# A helical minibinder on the surface of 8-oxo-dGTP diphosphatase

The surface covered by this minibinder, on 8-oxo-dGTP diphosphatase from Rhodobacterales, comprised a proline-rich loop, a loop bearing an arginine, and a helical stretch with both nonpolar and charged patches. The 65-residue binder lay across it with two helices.

Target sequence: MGDDSAFAGAKVALFLGADLLVIRRDAHKPIPWPGYLDFPGGGREAGETPEDCVLRETREEVGLDLAAAELSWRRRYVDRAGPVWFFACRLPAERRGQVVFGEEGQGWGLMRPEAYLGHPDAIPHFADRLRDYLASAGA

Starting binder: MTEIEFLEMILALQRQRLADAKAKLAAMDPEEREWRKIQIMIIEDDEGYIEKLEEDLAEAREAAQ

In silico complex, binder last:
């Protein structure tokens, strides 16, 4: 209960079929992880639950309207900005036709989760958290 | 690929990435203060991830004895 109300942001490892959706971060501003491969998500707005936050950010960034029931896994982590939530969501591959990229970042793409884990542009804590999810799902 | 082989591969990639990140910082214009702060943060996070992977690898090797 308390952990849900005290958090800085939320992200989702979002699968369209077997493929992970990634967003290429802007490379031309002094922002964290410029040009790296990001997941949908972002900072908390007032009054949001972690689910509210990640659903709103996913709709804004990639145009997908998720239901909270579609979030199949969640775990709390601590980042530089404080507590954060990391979700997983698996959608059918045909939902890729619903993606509408927003204005944030350089674009979006799909890759195998294994490719993300070995990718030179993977954000380290997202790779680590993705490993946590995959281990829990394969066990 | 075994978990040990996978972790060894990732570690090698992450160590090269850390070396590249440190070289990039060393080459940066000292007056680019915001970009330098970002690069330092990347280096620190890379170091932390490498430590985590080293722990995971040691655990995997111990479990395989």

All structures and changes in binding described here were computed, not measured. Each variant was made from the current lead, the best design up to that point, and its mutations were kept only if it became the new lead.

## The second helix and its neighbours

G48->D in the binder, compared with the starting design, produced far tighter predicted binding and gave a new lead. Neither residue made a steady contact with the target in this comparison, so the contacts did not explain the gain. Replacing a flexible glycine may have steadied helix 2.

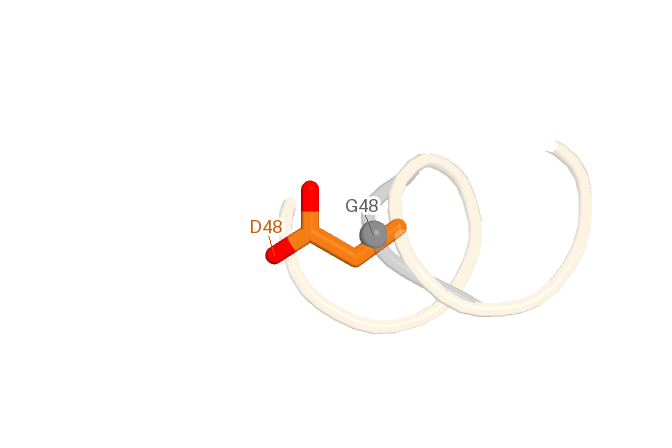
G48->D, with no target residue near enough to draw; close-ups show the old side chain in gray, the new in orange and target residues in blue. These views use one predicted model apiece and draw its polar contacts as dashes; the text goes by what most predictions agree on, which may be fewer bonds.

The L13->R, D56->F variant, set against the current lead, was predicted to be a far weaker binder. In helix 1, L13 had rested on target G118, while D56 in helix 2 had formed a salt bridge with target R131. The variant could not be placed reliably, and either mismatch, a charge at a packing site or a ring at a charged one, could have been responsible.

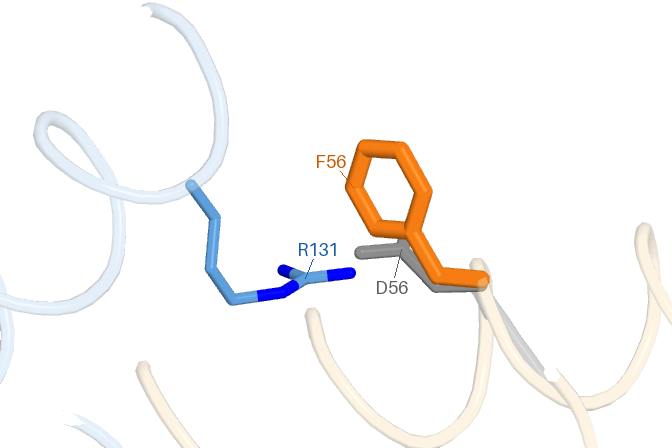
D56->F beside target R131, with the variant laid onto the earlier pose.

For W35->R with K52->E, the prediction was greatly reduced binding. Binder W35 had covered target H28, K29, P30 and P34, and K52 had paired with target D128. No dependable arrangement emerged. Losing the broad ring and bringing an acid near D128 were both plausible causes.

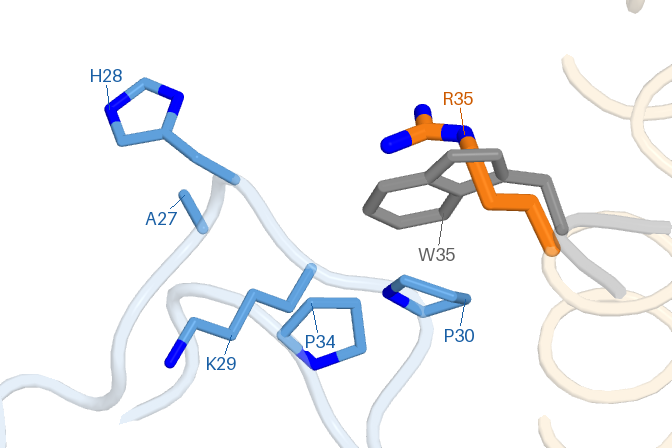
W35->R against target A27, H28, K29, P30 and P34, with the variant laid onto the earlier pose.

After W35->I alone, the binder was expected to show a large loss in affinity, and its position on the target became uncertain. Isoleucine is also nonpolar, which suggested that target H28, K29, P30 and P34 called for the size and flat face of tryptophan, a good stacking partner for proline.

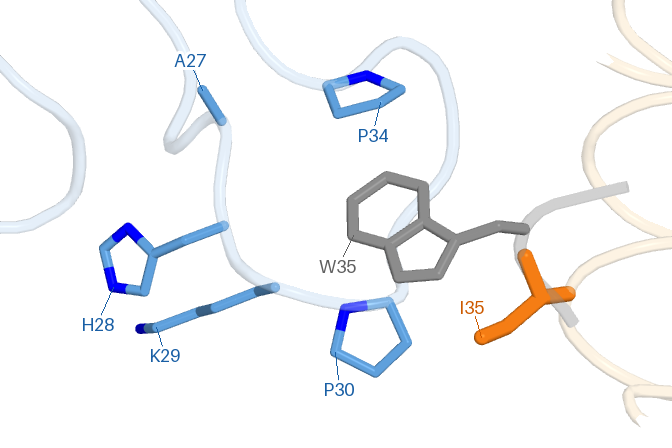
W35->I against target A27, H28, K29, P30 and P34.

## The target's charged patch and aromatic residues

D56->S, compared with the current lead, produced far looser predicted binding. The salt bridge to target R131 became a hydrogen bond, and binder I10 and R17 lost their packing on target L117 and P124, respectively. Although a close approach to the like-charged target D128 disappeared, the short serine may have held R131 only at the expense of fit elsewhere.

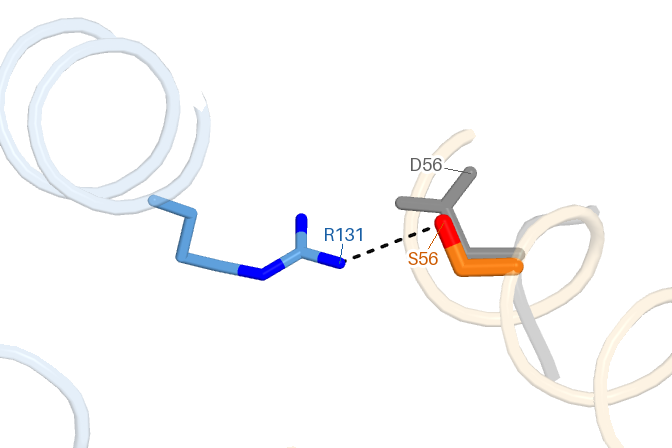
D56->S beside target R131.

The R17->G, K52->R variant was modelled as a weaker binder than the current lead. Binder R52 kept the salt bridge to target D128, packed against it and added a bridge to target D132. Glycine, however, gave up R17's hydrogen bonds to the backbone of target P120 and A122 and its packing on P120 and P124. Binder D45 also exchanged its bridge to target R80 for contacts with P124 and H125. Stripping position 17 probably outweighed the gains.

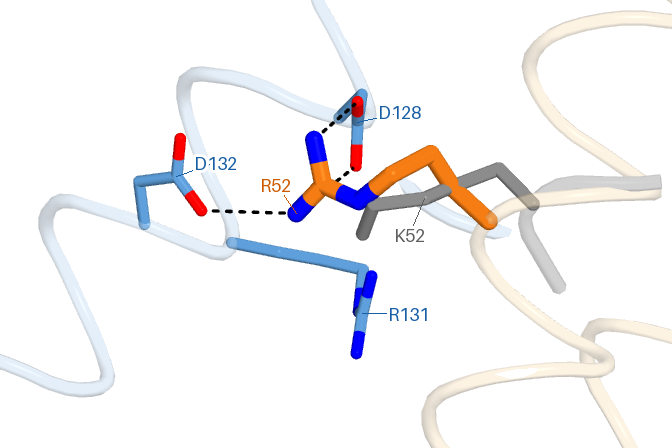
K52->R among target D128, R131 and D132.

I42->M came next, and the prediction was essentially unchanged binding. Methionine retained the packing on target W33 and Y36 and reached P34, but binder I38 shifted from target P34 to P32, and binder R17 lost packing. Contacts seemed to have been redistributed, and I42 stayed.

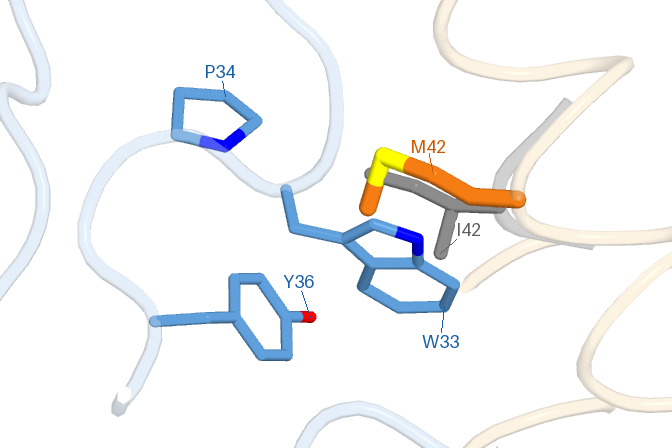
I42->M against target W33, P34 and Y36.

After D46->Y with K52->R, the binder was expected to gain affinity, and both mutations entered the lead. Binder D46 had only grazed target W33 and P124, whereas tyrosine packed against P124. The broad guanidinium group of R52 again bridged target D128 and D132. Meanwhile, binder R17 moved its hydrogen bonds to the backbone of target G118 and H119, and binder L13 eased away from G118. Both new side chains suited their surroundings, but neither was tested alone.

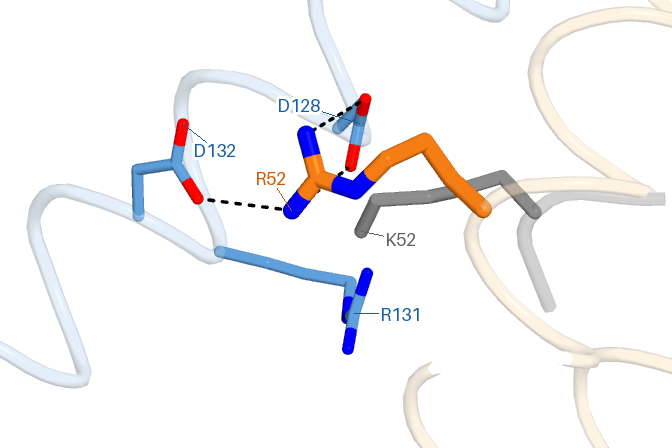
K52->R beside target D128, R131 and D132.

## The first helix and the target's loops

F6->S, compared with this lead, produced much looser predicted binding. The phenyl ring in helix 1 had lain against target L117, where serine found no lasting contact. Binder D45 also left target P124 and H125 for R80, suggesting that the nonpolar contact helped to seat the whole binder.

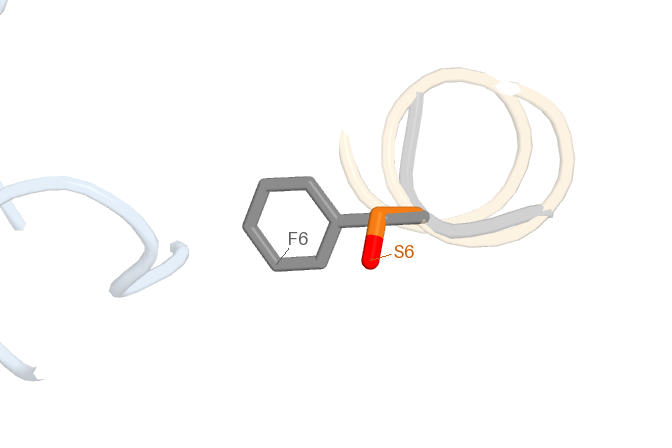
F6->S, with the old binder laid onto the new pose and no target residue near enough to draw.

The L13->Y, W35->Y variant was predicted to be a much weaker binder, with no trustworthy placement. Binder L13 had only brushed target G118, while W35 had spanned the proline-rich loop. The smaller ring may have covered that loop poorly, although added bulk at position 13 could also have interfered.

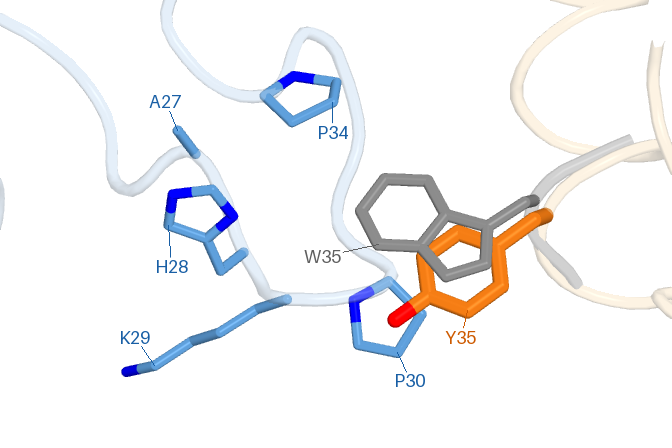
W35->Y against target A27, H28, K29, P30 and P34.

For R17->M with D45->H, the prediction was enhanced binding, and the pair was carried forward. Methionine kept the packing on target P120 without arginine's backbone hydrogen bonds. Histidine lost aspartate's hydrogen bonds to target H125, but packed against target R80 as well as W33, P124 and H125. Binder L13 returned to target G118, and binder Y46 gained a hydrogen bond to target Y36. Close fit may have mattered more than the lost polar bonds, though the credit could not be divided.

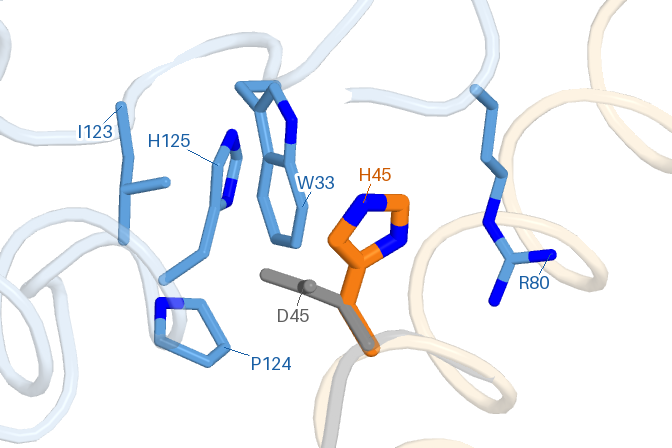
D45->H among target W33, R80, I123, P124 and H125.

After L7->S, the binder was expected to match the current lead in affinity, and the mutation was not kept. Leucine had scarcely reached target R131 and serine made no stable contact, consistent with a peripheral position in helix 1.

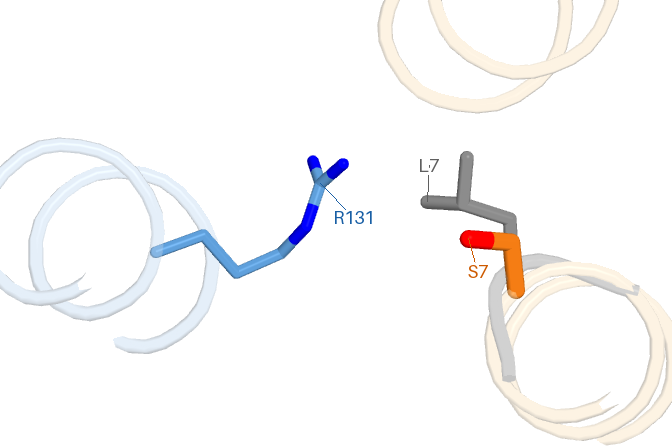
L7->S near target R131.

M41->K, compared with the current lead, produced far looser predicted binding. Methionine in helix 2 had packed against target P32 and W33, and the lysine variant could not be positioned with confidence. A positive charge may have been unwelcome on this nonpolar patch near target R80.

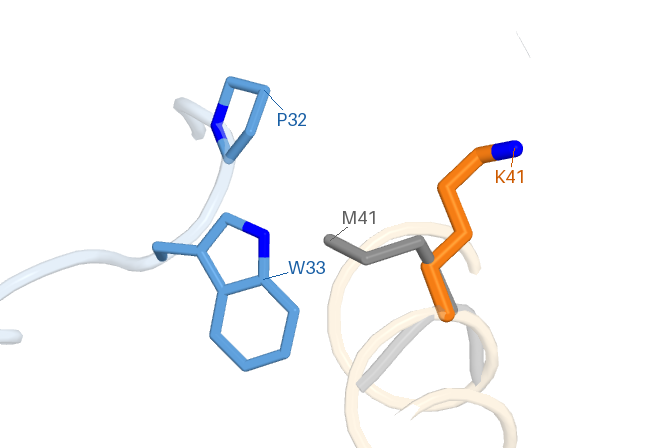
M41->K against target P32 and W33, with the variant laid onto the earlier pose.

The I10->L, M41->E variant was modelled as an equivalent binder and was set aside. Glutamate lost the contacts with target P32 and W33, while leucine settled onto target L117, which isoleucine had only skimmed. Binder I42 also regained target Y36. Either these changes cancelled, or position 41 tolerated a negative charge better than a positive one.

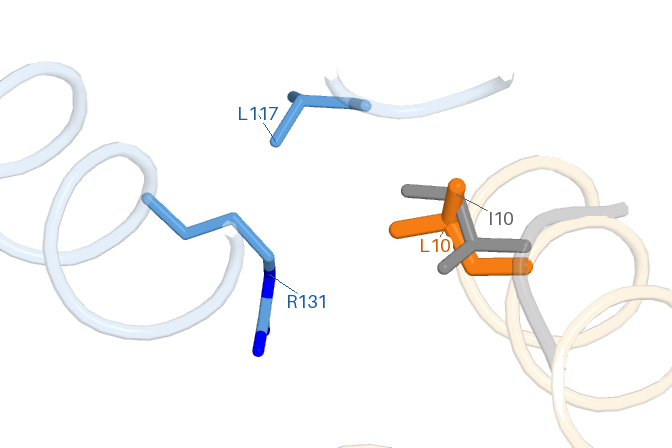
I10->L near target L117 and R131.

For M17->W with I42->T, the prediction was reduced binding. Tryptophan touched target H119 as well as P120, and threonine still met target W33, so the contacts offered no clear explanation. The bulky ring may have fitted awkwardly, or the smaller, more polar threonine may have suited W33 less well.

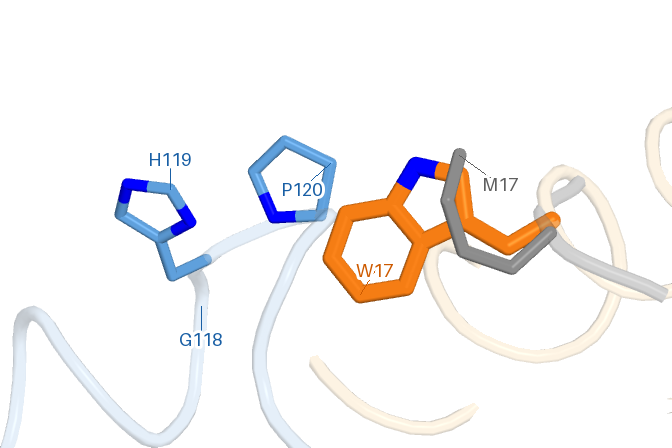
M17->W against target G118, H119 and P120.

## The edge at target R131

After D56->Q, the binder was expected to show about the same affinity, and the lead was unchanged. Like serine earlier, glutamine replaced the salt bridge to target R131 with a hydrogen bond. The charge therefore appeared dispensable here. Glutamine's longer reach might explain the difference from serine, although the two were tested in different leads.

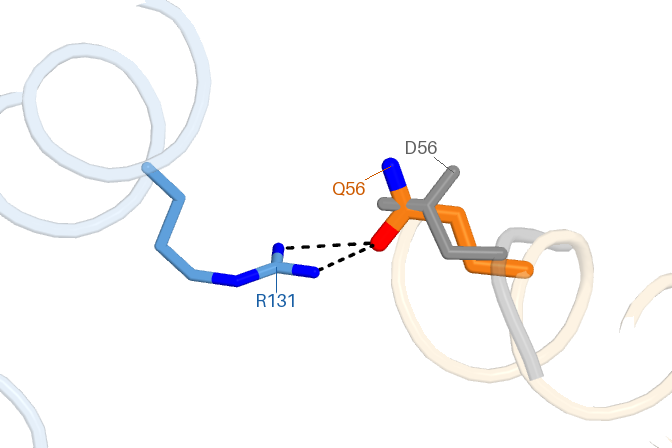
D56->Q beside target R131.

## The interface as a whole

The best design carried R17->M, D45->H, D46->Y, G48->D and K52->R, and was predicted to bind far more tightly than the start. In its confidently modelled interface, binder D48 joined E44 in forming salt bridges to target R80.

Final binder: MTEIEFLEMILALQRQMLADAKAKLAAMDPEEREWRKIQIMIIEHYEDYIERLEEDLAEAREAAQ

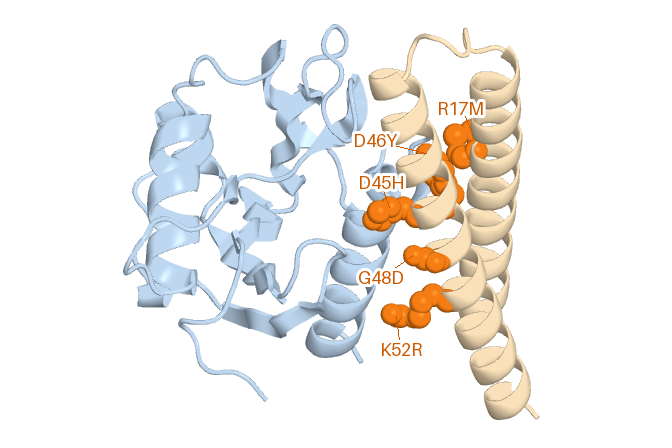
The final complex, with the target pale blue, the binder pale orange and side chains that differ from the start as orange spheres.

The predictions favored a binder with tryptophan at position 35 across the target's proline-rich loop and phenylalanine at 6 against target L117. As pairs, they favored methionine at 17 on target P120 with histidine at 45 among target W33, R80, P124 and H125, and tyrosine at 46 on target P124 with arginine at 52 spanning target D128 and D132. Aspartate was preferred to glycine at 48, while aspartate or glutamine served at 56 and isoleucine or methionine at 42. They disfavored replacing binder W35, serine at 6 or 56 and lysine at 41, and, less certainly because other mutations came along, arginine or tyrosine at 13, glycine or tryptophan at 17, threonine at 42 and glutamate at 52.